Designing a Minibinder for a Ribbon-Helix-Helix Protein

A tyrosine at the end of a helix marks this site, with leucines on one side and a loop bearing arginine and proline on the other. It belongs to our target, a bacterial ribbon-helix-helix domain-containing protein.

Target sequence: MEKRSVSLAGHRTSVALEPEFWQAIDEIAAERGVSLAGLIAEIDRSRDETNLASALRLMVLARYRPSPGTGD

Starting minibinder, 94 residues: SSLEELVRLLKEAAEKVGDPKYREVLEEVIKGVESSEGDEVWLYLMTAIAAVEQSGIDIEKYTSKFSGYSKENLEKALKLGKAYLRSLLEAASQ

Here is the predicted structure of the unmutated complex.
Amino acid sequence: MEKRSVSLAGHRTSVALEPEFWQAIDEIAAERGVSLAGLIAEIDRSRDETNLASALRLMVLARYRPSPGTGD
Amino acid sequence: SSLEELVRLLKEAAEKVGDPKYREVLEEVIKGVESSEGDEVWLYLMTAIAAVEQSGIDIEKYTSKFSGYSKENLEKALKLGKAYLRSLLEAASQ
């Protein structure tokens, strides 16, 4: 597990994820032209009941999921 | 359905897993597949297939269910499932 600290809504938040997930998150942020903190903040705002680390894992996994209708 | 068949096959594989820690985690993630919706199903499914592979069982009959899926994307998804499996196995440690 690898921990990274980011500022979310004026509060420091520490997120622990597997290195493989961090690598994918860094790639997504680069592709979108946003900062790591910006991407995490977007996921934090849009997540439902799922904790932040879990929401980030799901975002990453969805990138490689076969989706017949959405393409996103 | 393909998901129901995958769950059946994963349960059969769990009966063949010799390492009790792997079997316990595999059984737990199979329950996650059954009880979850959307993207969570995908995470648990990739984790379960990774556990079957790491137990020494050929995963072709599971991965063949994704024949319209990019092989590169499936490999990346399985790599992520393997990483999550590692975290679950660590959490199950005494």

Structures and outcomes here are computed rather than measured, with each change in binding reflecting how a structure prediction model judges that variant's interface.

The tyrosine is the target's Tyr64. The binder's helix 3 lies against target Leu58 and Leu61, while its helix 5 runs past Tyr64 to target Glu18 and Glu20. Each round mutates the best binder so far, the parent sequence.

Q: What happens with Phe66 to Gly in helix 4, Tyr69 to Arg in the following loop and Ala83 to Leu in helix 5?

A: The variant is predicted to bind much more weakly. Binder Phe66 and Tyr69 normally rest on target Pro66, with Tyr69 hydrogen bonding to the nearby backbone, while Ala83 meets target Glu18 and Glu20. Lost rings or a crowding leucine could be responsible, but no reliable complex emerges to tell us.

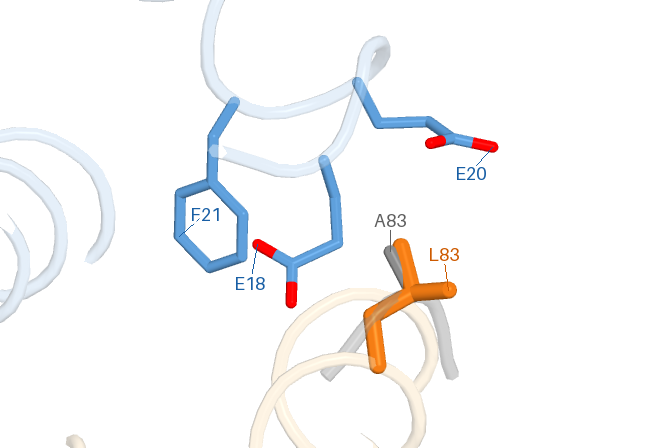
Ala83 to Leu, with the old side chain gray, the new one orange, and target Glu18, Glu20 and Phe21 blue. Only one of the repeated predictions is pictured each time, with dashes for its possible hydrogen bonds; the discussion ignores those that don't recur across predictions.

Q: What about Asp39 to Leu in helix 3, Tyr69 to Trp, and Asn73 to Phe in helix 5?

A: Predicted binding is about the same. Leu39 trades a salt bridge with target Arg65 for packing on target Leu58, Ala62 and Arg65. Trp69 keeps the tyrosine's packing without its backbone hydrogen bonds, and Phe73 stays on target Tyr64. Gains and losses may cancel, and the parent sequence stands.

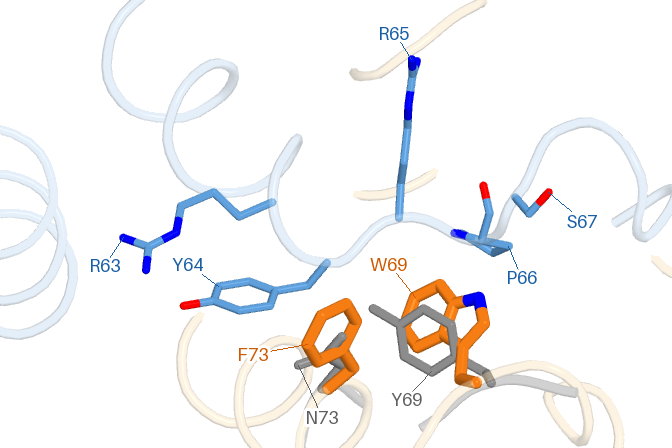
Tyr69 to Trp and Asn73 to Phe, beside target Tyr64, Arg65 and Pro66.

Q: How does the binder take Phe66 to Val, with Lys76 to Met and Ala77 to Met in helix 5?

A: It is expected to bind about as well as before. Met76 keeps the contact with target Tyr64, and Met77 settles against target Leu61 and Tyr64, which alanine only grazes. Val66, however, lets go of target Pro66, perhaps offsetting that gain. None is kept.

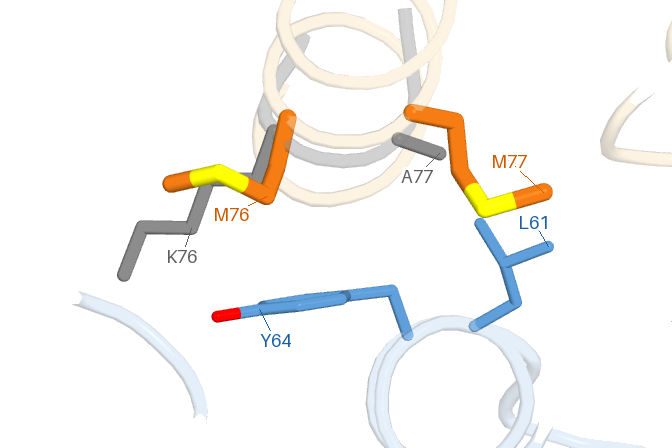
Ala77 to Met and Lys76 to Met, with target Leu61 and Tyr64.

Q: What follows from Tyr69 to Leu together with Leu80 to Ile in helix 5?

A: This pair is predicted to bind worse. Leu69 has no hydroxyl for hydrogen bonding and touches only target Pro66. Ile80 still meets target Glu20, Phe21, Val60 and Leu61, but no longer Tyr64. Both positions thus lose the target's tyrosine, a plausible cause.

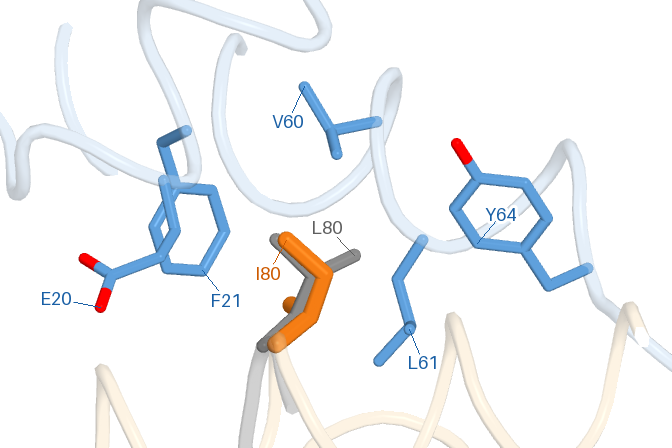
Leu80 to Ile among target Glu20, Phe21, Val60, Leu61 and Tyr64.

Q: Suppose helix 3 takes Asp39 to Trp and Trp42 to Val?

A: Predicted binding hardly changes. Binder Trp42 spans target Leu61, Tyr64, Arg65 and Pro66 and hydrogen bonds to the Leu61 backbone, whereas valine merely packs against Leu61. Trp39 gives up the salt bridge but covers target Leu58, Leu61, Ala62 and Arg65, so one ring may compensate for the other. The parent sequence stays.

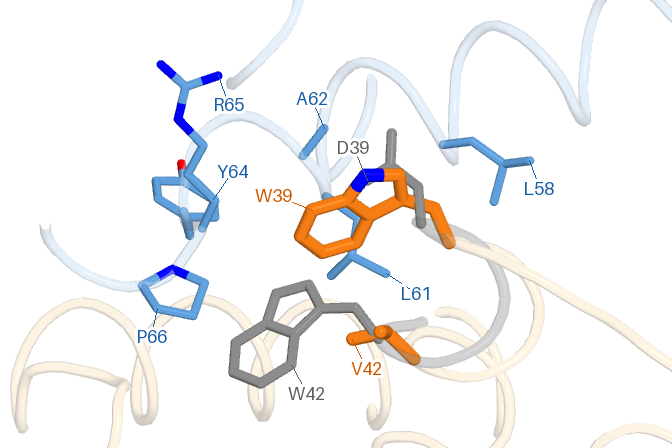
Asp39 to Trp and Trp42 to Val, with target Leu58, Leu61, Ala62, Tyr64, Arg65 and Pro66.

Q: And Asn73 to Trp with Ser87 to Ile, both in helix 5?

A: We expect a much weaker binder. In the parent sequence, Asn73 touches target Tyr64 and Ser87 hydrogen bonds to target Glu18. An isoleucine side chain cannot make that bond, and tryptophan may be too bulky, but the variant's placement is too uncertain to check either idea.

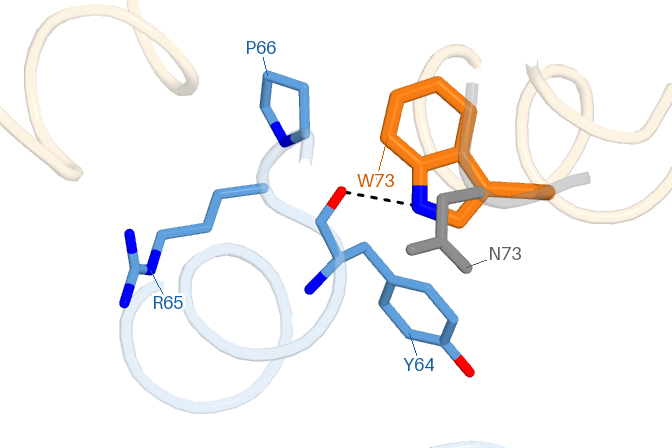
Asn73 to Trp near target Tyr64, Arg65 and Pro66.

Q: What do Asp39 to Glu, Trp42 to Ala and Leu43 to Arg do to helix 3?

A: Together they give a design predicted to bind far worse. It has no dependable pose, so we reason from the old contacts. Alanine removes the broad Trp42 surface with no replacement ring, and arginine puts a charge where Leu43 meets the target's oily Leu58 and Leu61.

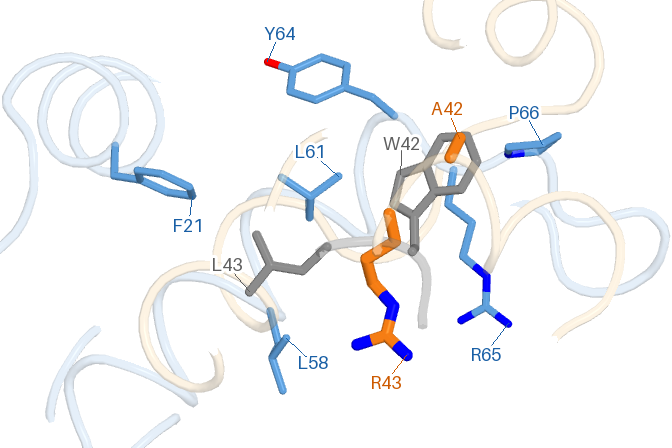
Trp42 to Ala and Leu43 to Arg, laid onto the earlier design's pose, near target Leu58, Leu61 and Tyr64.

Q: In helix 5, what comes of Ala77 to Thr and Arg86 to Val?

A: The variant is predicted to bind much like the parent sequence, which we retain. Thr77, like alanine, only brushes target Leu61 and Tyr64. Val86 loses the salt bridge to target Glu20, suggesting that this charge pair is dispensable here.

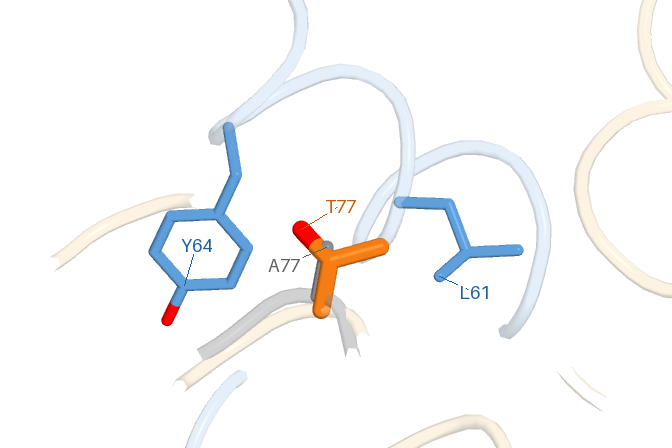
Ala77 to Thr beside target Leu61 and Tyr64.

Q: What if those positions take Ala77 to Val and Arg86 to Asn?

A: Again, predicted binding is level. Val77 now packs against target Leu61 and Tyr64, while Asn86 loses target Glu20 and binder Trp42 slips off target Pro66. The extra packing brings no apparent net benefit, and neither mutation is kept.

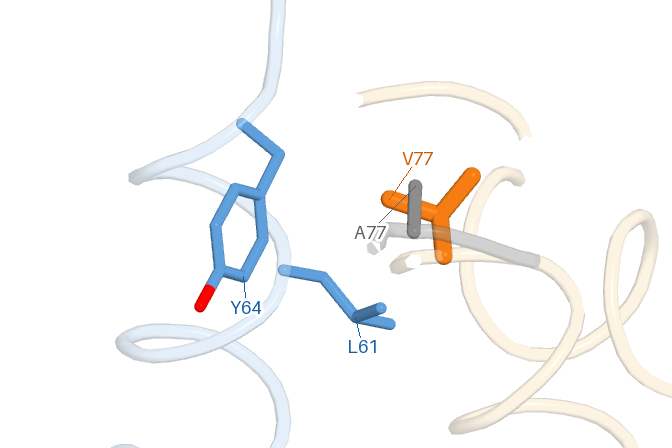
Ala77 to Val beside target Leu61 and Tyr64.

Q: Where do Glu40 to Leu in helix 3, Asn73 to Val and Leu80 to Asn lead?

A: To a design expected to bind far more weakly. Originally Glu40 touches target Leu58, Asn73 touches target Tyr64, and Leu80 nestles among target Phe21, Val60, Leu61 and Tyr64. Burying a polar amide in that hydrophobic patch is probably costly, though the new contacts cannot be modelled with confidence.

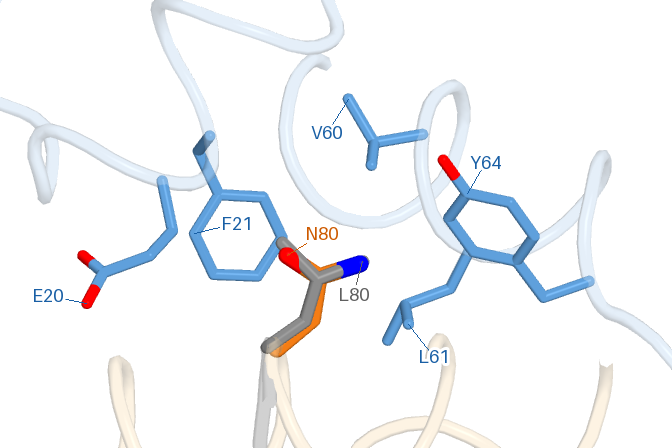
Leu80 to Asn among target Glu20, Phe21, Val60, Leu61 and Tyr64.

Q: How about Ser55 to Leu in helix 3 with Asn73 to Tyr?

A: This design is predicted to bind more tightly, and it becomes the parent sequence. Tyr73 lies against target Tyr64 as asparagine does, but offers a broader, aromatic surface. Neither residue at 55 makes lasting target contact. Tyr73 is the tempting explanation, yet the mutations are not separated, and the earlier combinations with rings at 73 bring no gain.

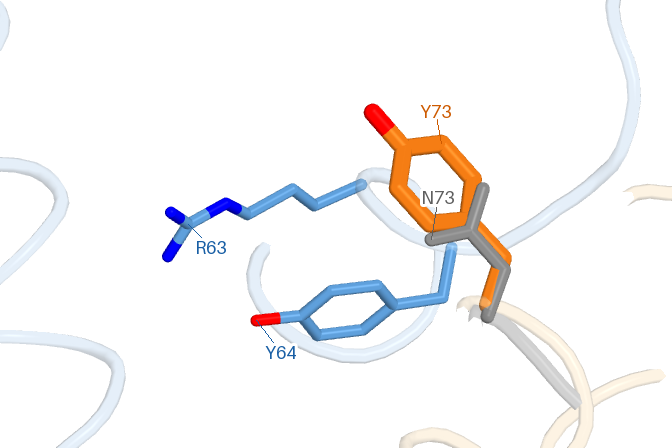
Asn73 to Tyr with target Arg63 and Tyr64.

Q: On this new parent sequence, what is the effect of Asp39 to Trp and Arg86 to Lys?

A: Binding is predicted to be much weaker. Trp39 packs against target Leu58, Ala62 and Arg65, but the salt bridges to target Arg65 and Glu20 both vanish, as does binder Trp42's hydrogen bond to target Leu61. Each loss is tolerated in an earlier round, so their combination may be what matters.

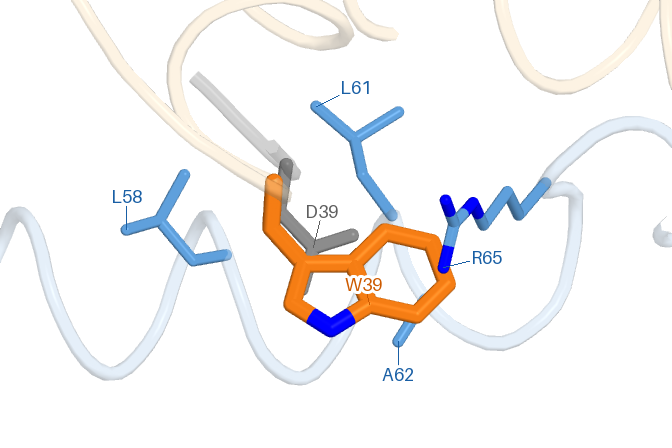
Asp39 to Trp with target Leu58, Leu61, Ala62 and Arg65.

Q: What would you expect from Tyr69 to Arg, Tyr73 to Gly and Leu80 to Phe?

A: The prediction is a weaker binder. Arg69 leaves target Pro66 and just skims target Ser67, while Gly73 has almost no hold on target Tyr64. Phe80 keeps leucine's partners and adds target Ala24. Losing the binder's tyrosines may explain the drop, though phenylalanine could also fit less comfortably.

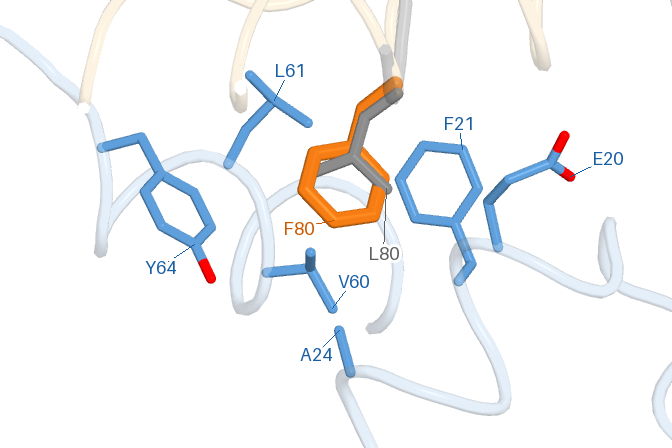
Leu80 to Phe among target Glu20, Phe21, Ala24, Val60, Leu61 and Tyr64.

Q: What about Asp39 to Ala, with Lys79 to Tyr and Ser87 to Thr in helix 5?

A: The variant is predicted to bind better, and all three mutations join the parent sequence. Ala39 exchanges the salt bridge for compact packing on target Leu58 and Ala62. Tyr79 stays against target Glu20, and Thr87 preserves the hydrogen bond to target Glu18. Elsewhere, binder Ala83 gains target Phe21, and Trp42 now hydrogen bonds to the backbone of target Tyr64 instead of Leu61. The binder may sit more snugly, but no single mutation can be credited.

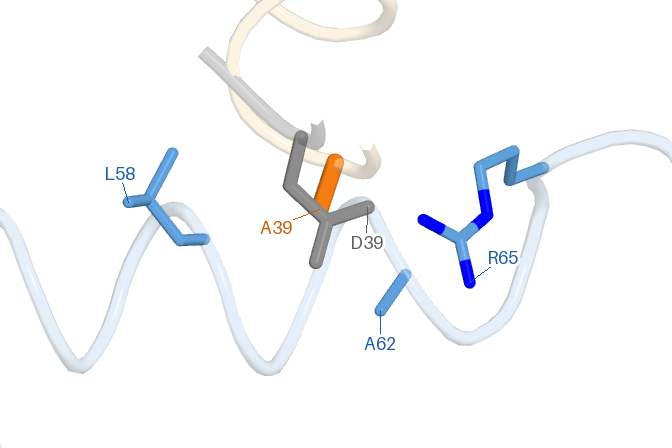
Asp39 to Ala with target Leu58, Ala62 and Arg65.

Q: What happens with Trp42 to Met, Thr63 to Lys in helix 4 and Tyr84 to Phe in helix 5?

A: This is expected to be a far weaker binder. Met42 scarcely reaches target Leu61, giving up tryptophan's wide packing and backbone hydrogen bond. Binder position 63 has no stable target contact either way, and Phe84 keeps target Arg57, so suspicion falls mainly on position 42.

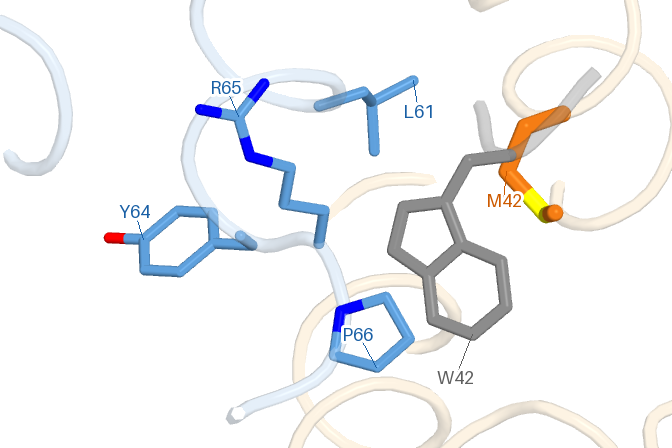
Trp42 to Met with target Leu61, Tyr64, Arg65 and Pro66.

Q: And Trp42 to Leu, paired with Leu74 to Ile in helix 5?

A: The pair is predicted to bind much worse. Leu42 holds none of tryptophan's contacts, and position 74 has no steady partner on the target before or after. Binder Tyr73 picks up target Arg65 and Pro66, apparently too little to replace the missing ring.

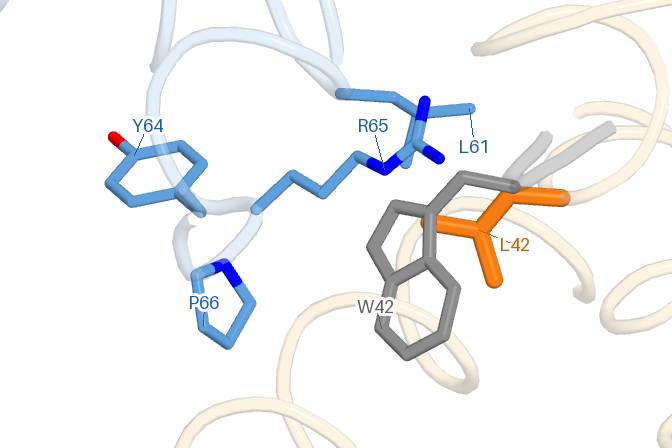
Trp42 to Leu with target Leu61, Tyr64, Arg65 and Pro66.

The best design comes from round 14 and carries Asp39 to Ala, Ser55 to Leu, Asn73 to Tyr, Lys79 to Tyr and Ser87 to Thr. It is predicted to bind far more tightly than the starting design, with a confidently modelled interface.

Final sequence: SSLEELVRLLKEAAEKVGDPKYREVLEEVIKGVESSEGAEVWLYLMTAIAAVEQLGIDIEKYTSKFSGYSKEYLEKALYLGKAYLRTLLEAASQ

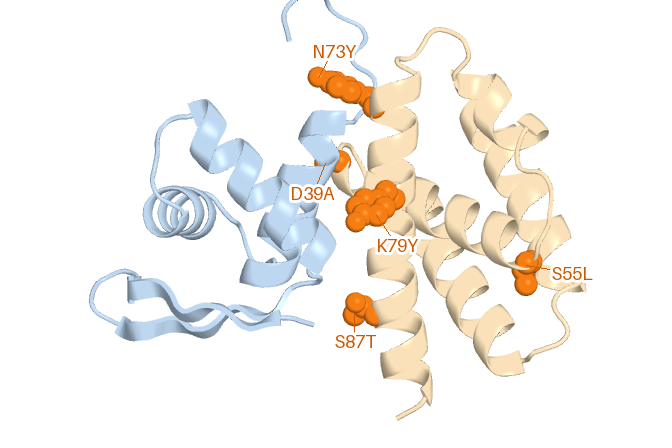
The whole final complex, target pale blue and binder pale orange, with side chains that differ from the start as orange spheres.

So what does this target want? Since mutations always come in groups, the lessons are inferences. The predictions favor aromatic side chains around target Tyr64 and the loop after it: binder Trp42 and Tyr69, which both pack and hydrogen bond to the backbone, and Tyr73 alongside. For the target's hydrophobic patch of Phe21, Leu58, Val60, Leu61 and Ala62, they favor leucines at binder positions 43 and 80, with a small alanine at 39. At the acidic edge, the favored design offers a hydroxyl at 87 to target Glu18, and Tyr79, Ala83 and Arg86 to target Glu20, although that salt bridge can be spared in some settings.

The predictions disfavor combinations that remove Trp42 without supplying a nearby ring, strip the ring from 69, replace Leu80, put polar groups against the hydrophobic patch, or drop both starting salt bridges together. Extra contact, as at binder position 77, does not necessarily bring tighter predicted binding.